Q: The target is a peptidyl-prolyl cis-trans isomerase: MSQVKENDKVKVHYTGKLATGEVFDSSVERGEPIEFTLGQGQLIPGFEKGLIDMKVNEKKTVNIPKEEAYGLPRTELIQEVPKSQLPQDIEPKVGMGLVSQTQSGQEINLVVTDVKEETIVVDGNHPLAGKDLVFDIEVIEIL

The starting design is a 65-residue minibinder: QLFDENMKFYAIEDPKEKTPKYIYFELRKDENGELRRLDGNREPTDEEIERLERLWKRYLSGLYR

Structure prediction before any mutation:
């Protein structure tokens, strides 16, 4: 029987949860599986490892330690920024997103985590940094 | 250093919103090393919005590197 191997192209349904059971993302709720090729470094390594040897229509719960997901938060990715640097028609709020573009054209996602009197705190860490993840996974198709 | 160089920015009021609003702006480091906002916002182009939506969808998924 065919099993998922490195470099396969697959369709997969997933539901991602925190250790608390809180769901942070689900392809099942969107009604469309994801399609990707293993071994290209696109997804967190714990997810790809969990797919190896799965069969079509197999369901599995995978526990992914943070070292195989988004790692530990890095303090150098947290900065305090004057509100005057934002456009006047934007009122900053906790949860607001920013995308910065470096000189090389690399794009970095930032989230406002605190709003103070004259400054905001922005955080470039992935929101799941520092967290162990749980994925319920179903292989839909091996292409 | 997230705010270390001359940088282009897109702000998203709520990235989880169904139709989020984006505003493009730039910061430039002045001769004293302080970041200053350049005058003039604009609306992003349709291509920029599509790219930003893909970036935020991937970022919020908890699946992509």
């Amino acid at each position: 029987m065919s099993q998922v191997k490195e470099n396969d192209k697959v369709k997969v349904h997933y539901t991602g949860k925190l250790a608390t059971g809180e769901v942070f993302d689900s392809s099942v709720e969107r009604g469309e599986p994801i399609e990707f090729t293993l071994g290209q470094g696109q997804l967190i390594p714990g997810f790809e490892k969990g797919l190896i040897d799965m069969k079509v229509n197999e369901k599995k719960t995978v526990n992914i330690p943070k070292e195989e997901a988004y790692g530990l938060p890095r303090t150098e990715l947290i900065q305090e920024v004057p509100k005057s640097q934002l456009p006047q028609d934007i009122e900053p709020k906790v949860g607001m997103g920013l995308v910065s573009q470096t000189q090389s054209g690399q794009e970095i996602n930032l989230v406002v985590t605190d709003v103070k009197e004259e400054t905001i705190v922005v955080d470039g860490n992935h929101p799941l940094a520092g967290k162990d993840l749980v994925f319920d996974i179903e292989v839909i198709e091996i292409l | 250093q997230l705010f270390d160089e001359n940088m282009k920015f897109y702000a998203i009021e709520d990235p989880k919103e169904k139709t989020p609003k984006y505003i493009y702006f730039e910061l430039r480091k002045d001769e004293n090393g302080e970041l200053r906002r350049l005058d003039g916002n604009r609306e992003p182009t349709d291509e920029e919005i599509e790219r930003l939506e893909r970036l935020w969808k991937r970022y919020l998924s908890g699946l992509y590197r």

How does it sit?

A: Every structure and binding outcome here comes from computation, not experiment. The binder's first strand pairs with the target's backbone at G97, V99 and Q101. Its other two strands cover target Q85 to I90, its helix crosses target V99, E107 and N109, and its tail sets L63 among target Y14, L43, F47 and F135. This is the baseline until a mutant outperforms it.

Q: F3K with I12F: keep or toss, binding-wise?

A: Toss; predicted binding worsens. In the binder's opening loop, F3 rests against target V81, L110 and V122, whereas lysine only grazes Q79. On the first strand, F12 keeps the backbone hydrogen bond to target G97. The lost hydrophobic packing is the likelier cause.

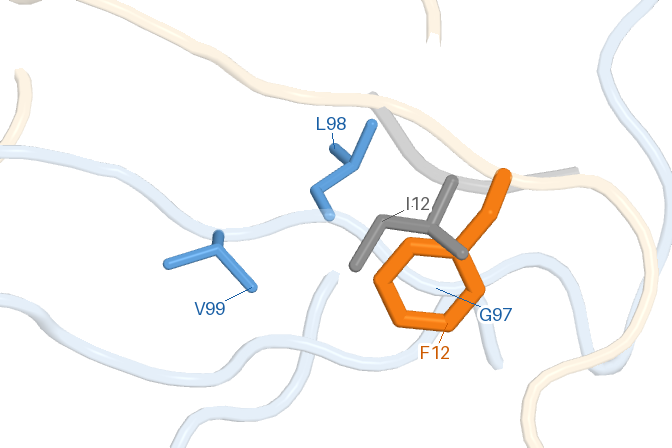
I12F beside target G97, L98 and V99, with the old side chain gray, the new one orange and target residues blue. Here and below, any dashes link polar atoms that lie close in one sampled model; some don't hold up in repeat predictions, and the text doesn't count them.

Q: What's F3K with M7I likely to do to binding?

A: Likely diminish it. Binder M7, in the same loop, only brushes target S100 and Q101. The mutant cannot be placed reliably, so its contacts are unknown, though a second setback with F3K casts suspicion on the lysine.

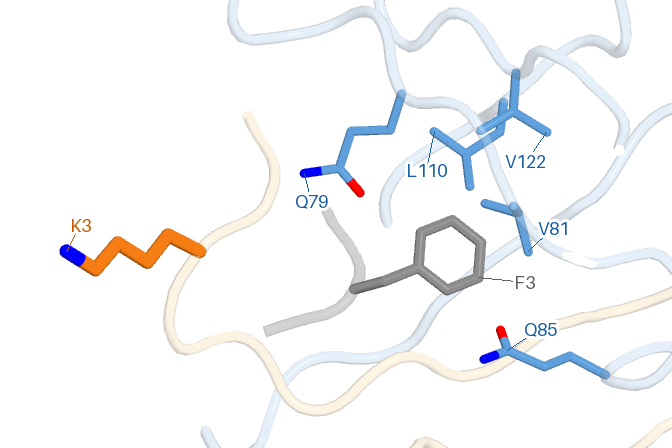
F3K laid onto the earlier design's pose, near target V81, L110 and V122.

Q: Do R37G and L52K make the association less stable?

A: No, modelled stability is about the same. Glycine on the third strand trades arginine's packing against target Q85, L86 and P87 for a backbone hydrogen bond to S84. In the helix, K52 largely gives up leucine's contact with target V99. Neither is carried forward.

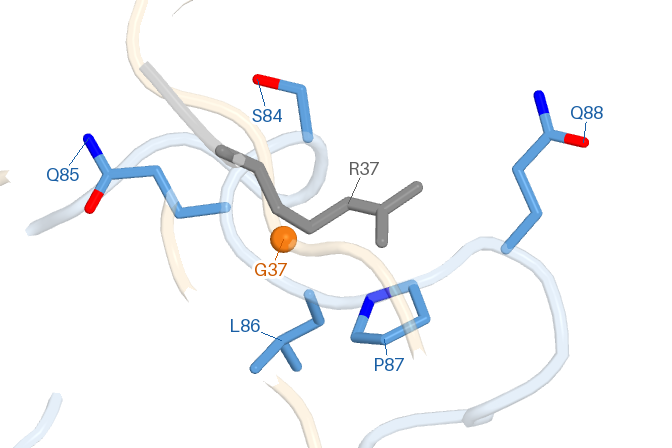
R37G beside target S84 through Q88.

Q: Tell me plainly whether L27K with L55K helps or harms binding.

A: Neither, really, in the prediction. On the second strand, K27 swaps packing against target Q85 for a hydrogen bond to its backbone. Helix residue K55 still meets target V99 and forms a salt bridge with E107. These polar contacts bring no net benefit, so the baseline stays.

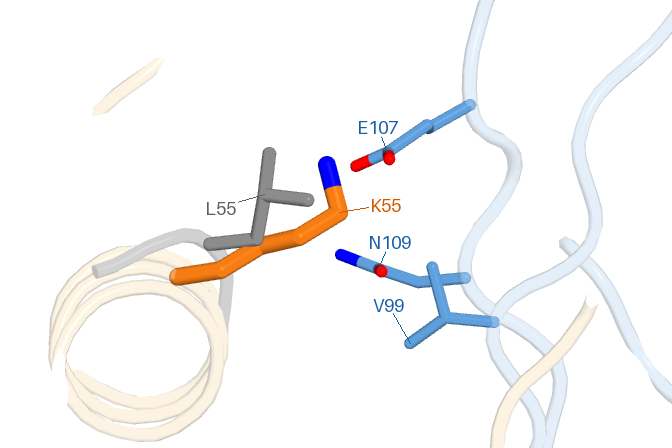
L55K with target V99, E107 and N109.

Q: Say the binder carries K8H and Y59V. Gain, loss, or no real change?

A: No real change is predicted, and neither is kept. Binder position 8 bonds to target Q101 through its backbone, which histidine does too. In the helix, V59 retains target H126 and P127 but loses tyrosine's contact with N109 and hydrogen bond to N125.

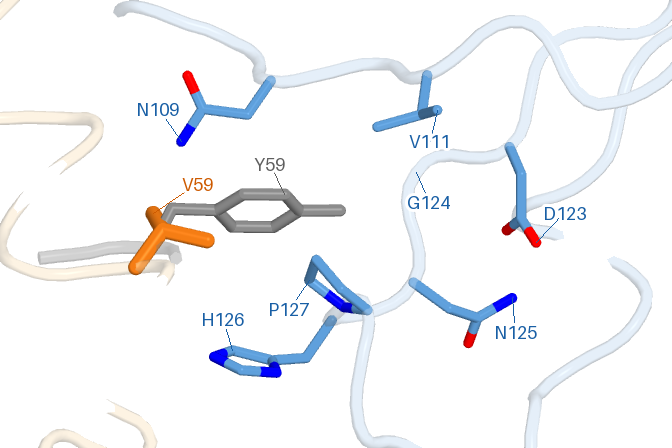
Y59V near target N109, N125, H126 and P127.

Q: Are W56Q and Y59F tolerated without loss of affinity?

A: Yes, and predicted affinity even improves. Helix residue W56 lies against target G97, V99, N109 and V111, a surface glutamine hardly reaches. Binder F59 loses the hydroxyl's bond to target N125 but adds V111 to its packing. The ring may partly take over from tryptophan, though the contacts don't fully explain the gain. Both replacements enter the baseline.

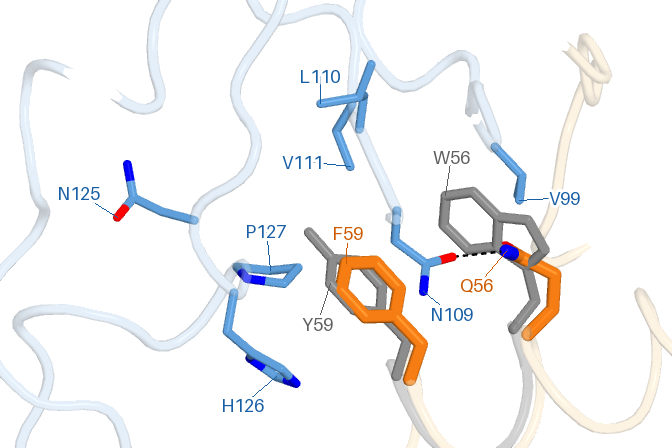
W56Q and Y59F with target V99, N109, V111 and N125 to P127.

Q: M7H with I23H: keep or toss?

A: Keep; computed binding improves. Binder M7 has no consistent partner, while H7 hydrogen-bonds to target S100 and leans on T102. On the second strand, H23 meets target I90 just as isoleucine does. Histidine plausibly suits the polar serine and threonine, but the pair shares the credit, and both go forward.

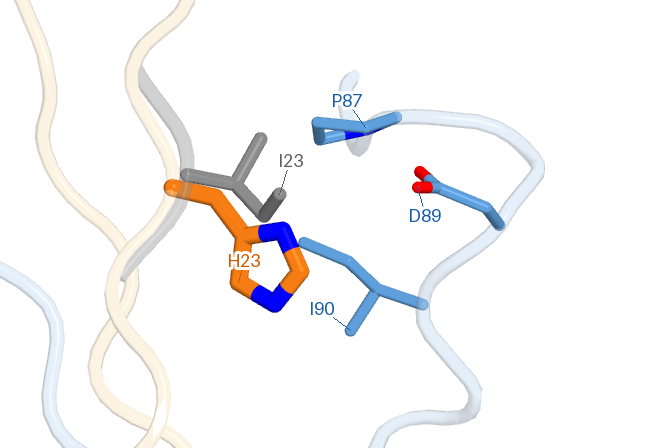
I23H near target P87, D89 and I90.

Q: What are N6D and F25R likely to do to binding?

A: Likely diminish it greatly. Second-strand F25 nestles among target L86, P87 and L98. Arginine keeps only P87 of these and forms a salt bridge with target D89, while loop residue D6 settles against target Q103. An ion pair appears to be a poor substitute for covering that hydrophobic patch.

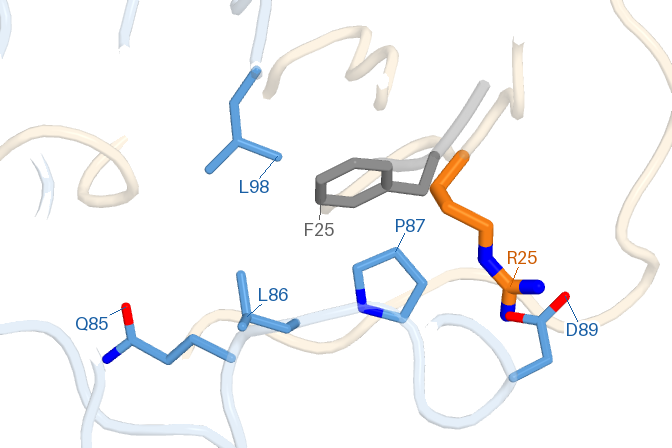
F25R with target L86, P87, D89 and L98.

Q: Do H7Q and L27S make the association less stable?

A: Yes, it is predicted to be less stable. Binder Q7 loses histidine's hydrogen bond to target S100 and its packing with T102. Binder S27, probably too short, lets go of target Q85. Either loss could matter.

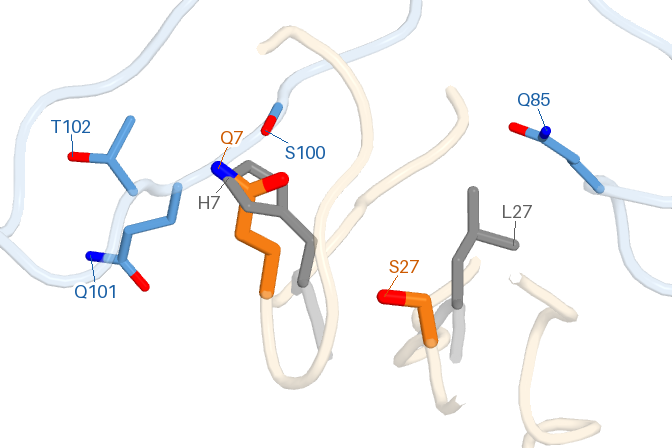
H7Q and L27S with target Q85 and S100 to T102.

Q: Plainly, does E13A with L35F help or harm?

A: It harms predicted binding badly. First-strand E13 lies against target I90, whereas alanine merely skims M96. Third-strand F35 makes fuller contact with target Q85 than leucine does, but binder F3, P15 and F25 lose target Q79, G95 and L98, respectively. That wider disturbance may explain the size of the drop.

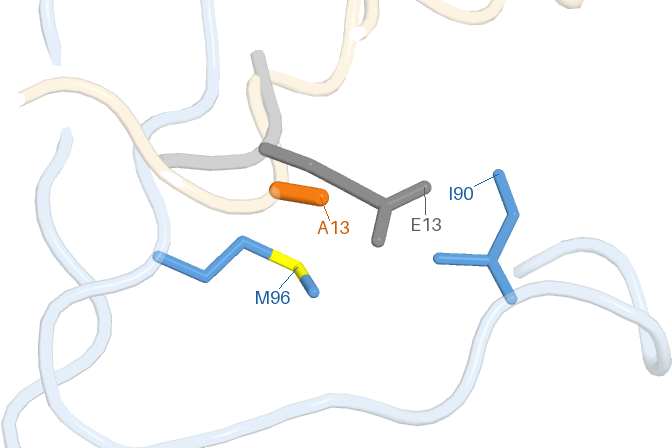
E13A near target I90 and M96.

Q: Suppose H7F and F25I go in. Gain, loss, or no real change?

A: A large predicted loss. Phenylalanine at binder position 7 has no polar group for the bond to target S100. Binder I25 touches target P87 and I90 but leaves L86 and L98. Being hydrophobic is apparently not enough there without the ring's reach.

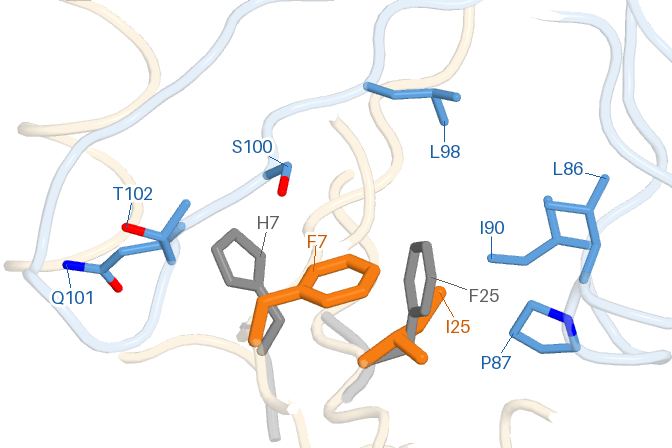
F25I and H7F with target L86, P87, I90, L98 and S100.

Q: Is F25I with L63I tolerated without loss of affinity?

A: No, computed affinity falls. In the tail, I63 keeps leucine's contacts in the target's aromatic pocket, along with the backbone bonds to I44 and Y70. Binder I25 holds only target P87, again losing L86 and L98, which makes it the stronger suspect.

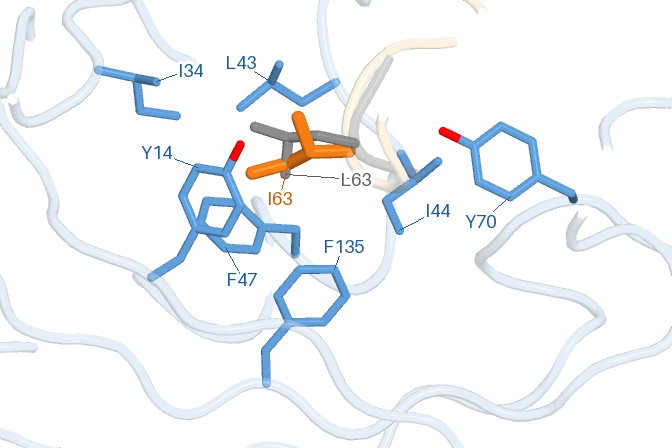
L63I among target Y14, L43, I44, F47, Y70 and F135.

Q: K8G with F59R: keep or toss?

A: Toss; modelled binding worsens. Binder G8 loses the backbone bond to target Q101, perhaps because flexible glycine holds a strand poorly. Binder R59 keeps target N109 and the backbone bond to H126, but not the ring's packing against V111, H126 and P127.

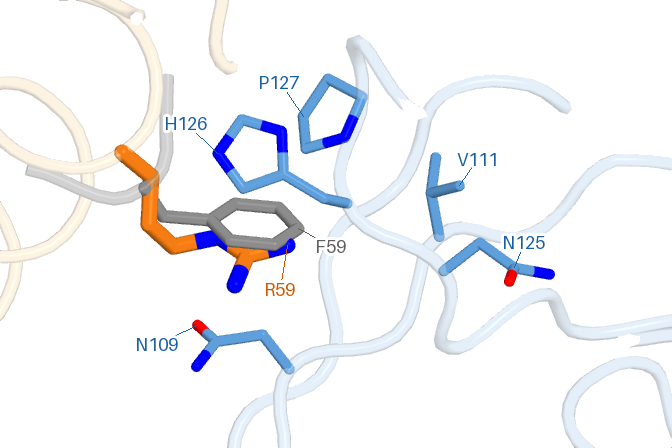
F59R near target N109, V111, H126 and P127.

Q: What are F3L and F9H likely to do to binding?

A: Likely enhance it. Binder L3 drops target Q79 but, unlike lysine, preserves hydrophobic contact with V81 and L110. First-strand H9 rests on target S100 as phenylalanine does and adds a hydrogen bond to it, a plausible contribution to the gain. Both replacements join the baseline.

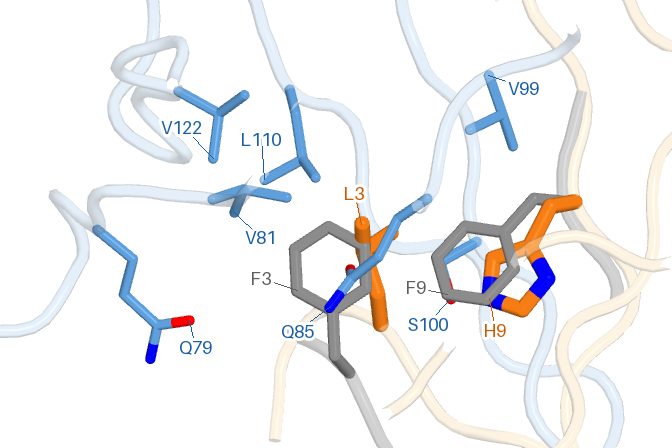
F3L and F9H with target Q79, V81, S100 and L110.

Q: Do H7D and L60P make the association less stable?

A: Yes, expected stability drops. Binder D7 stays against target Q101 and T102 but loses the bond to S100. Binder L60 only grazes target F24, so proline sacrifices little contact, though it may strain the helix.

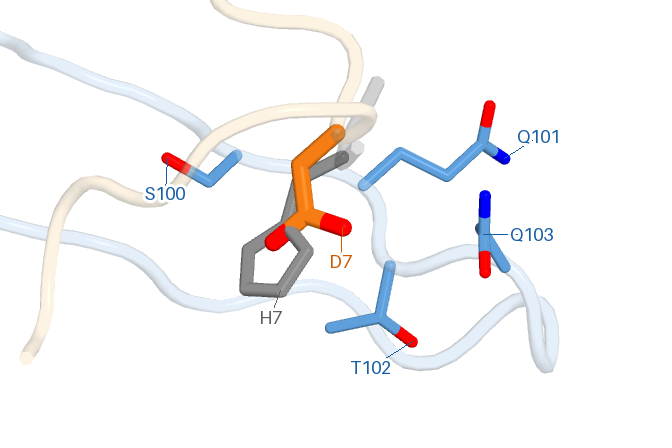
H7D beside target S100 through Q103.

Q: Tell me plainly whether H9L with L27I helps or harms.

A: Harms, by prediction. Binder L9 still touches target S100, but its side chain cannot hydrogen-bond. Binder I27 meets target Q85 as leucine does, so the missing polar bond is the more apparent explanation.

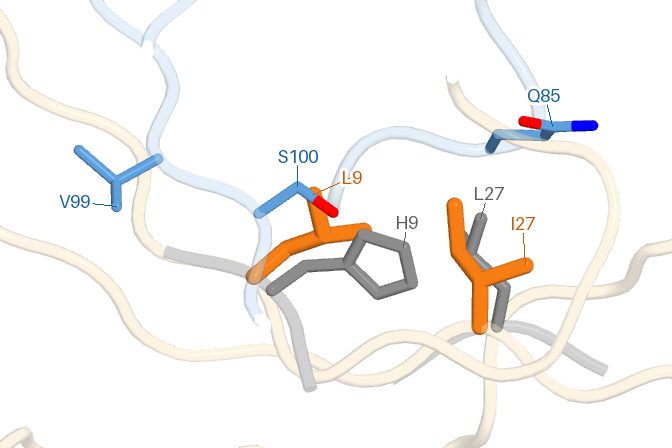
H9L and L27I with target Q85, V99 and S100.

Q: Say the binder gets R36K and F59Y. Gain, loss, or no real change?

A: No real change in computed binding, so the baseline stands. Third-strand position 36 scarcely reaches target S84 either way. Binder Y59 regains the bond to target N125 and gives up V111. The rings seem nearly interchangeable, which cautions against crediting Y59F alone for the earlier gain.

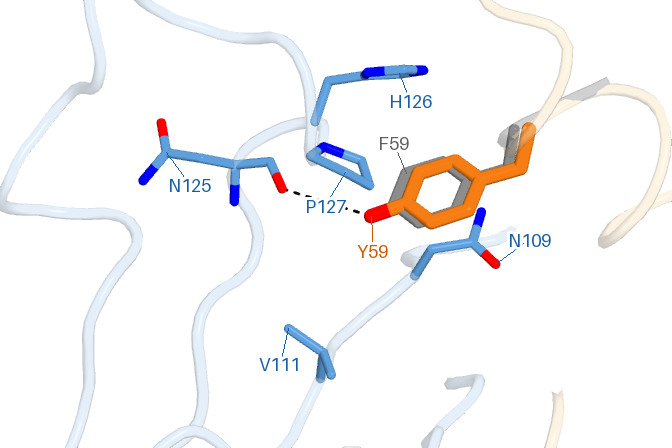
F59Y near target N109, V111 and N125 to P127.

Q: Are H7Y and F25V tolerated without loss of affinity?

A: No, predicted affinity falls sharply. Binder Y7 makes a backbone bond to target Q101 and touches T102 and Q103, but the S100 bond is gone. The smaller V25 keeps target P87 and loses L98. Both losses echo earlier mutants at these positions.

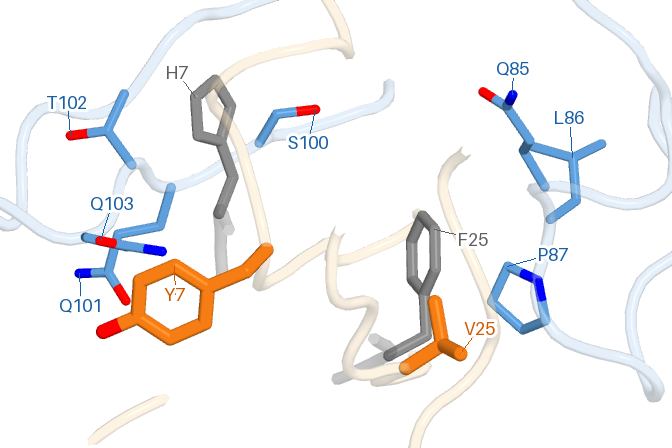
H7Y and F25V with target Q85 to P87 and S100 to Q103.

Q: L3Y with S61L: keep or toss?

A: Toss; predicted binding worsens. Binder Y3 keeps target L110 but shifts from V81 to L98, which binder F25 stops touching, so tyrosine may be crowding it out. Helix residue L61 lies against target D25, which serine only brushes, an unpromising match of hydrocarbon and charge.

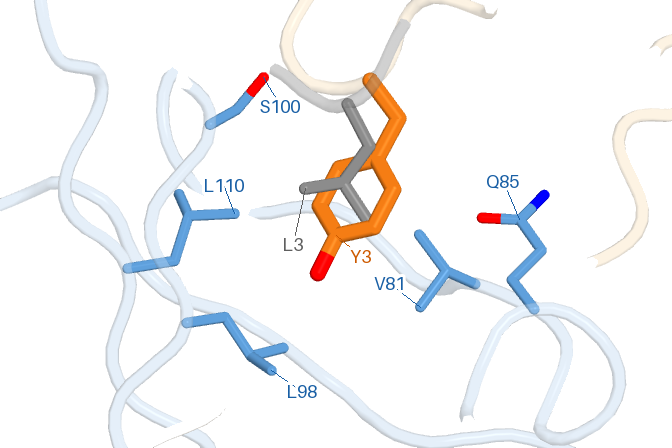
L3Y near target V81, L98 and L110.

Q: Which design comes out best overall?

A: The one carrying F3L, M7H, F9H, I23H, W56Q and Y59F: QLLDENHKHYAIEDPKEKTPKYHYFELRKDENGELRRLDGNREPTDEEIERLERLQKRFLSGLYR

It is predicted to bind far better than the start, and its interface is modelled with confidence.

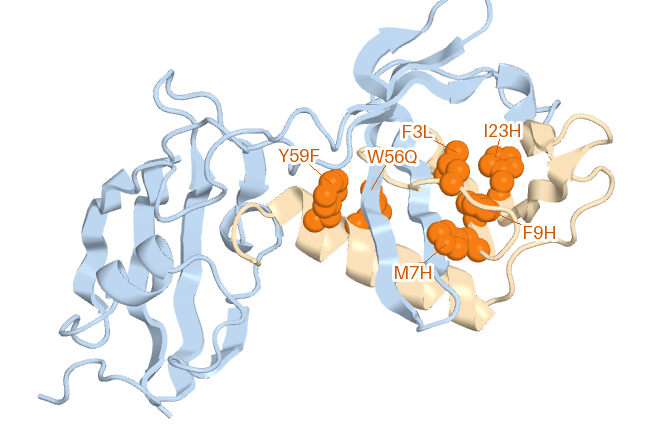
The whole final complex, target pale blue and binder pale orange, with side chains that differ from the start as orange spheres.

Q: So what does this target want from a binder?

A: The predictions favor a strand whose backbone at positions 8, 10 and 12 pairs with target Q101, V99 and G97, with histidines at binder 7 and 9 hydrogen-bonding to target S100. Around it they favor well-fitted hydrophobic side chains: leucine at 3 for target V81 and L110, phenylalanine at 25 for target P87 and L98, and phenylalanine or tyrosine at 59 for target H126 and P127, although valine is tolerated there in the starting design. The binder's tail keeps L63 in the aromatic pocket, and the bulky tryptophan at 56 appears unnecessary.

They disfavor lysine at binder 3, arginine or smaller branched residues at 25, and replacements at 7 or 9 that forfeit the bond to target S100. Glycine at 8, arginine at 59 and proline at 60 are also suspect, and mutants with new salt bridges show no predicted gain. Because the replacements all come in pairs, each single-position preference is an inference, firmest where it recurs, as at 7 and 25.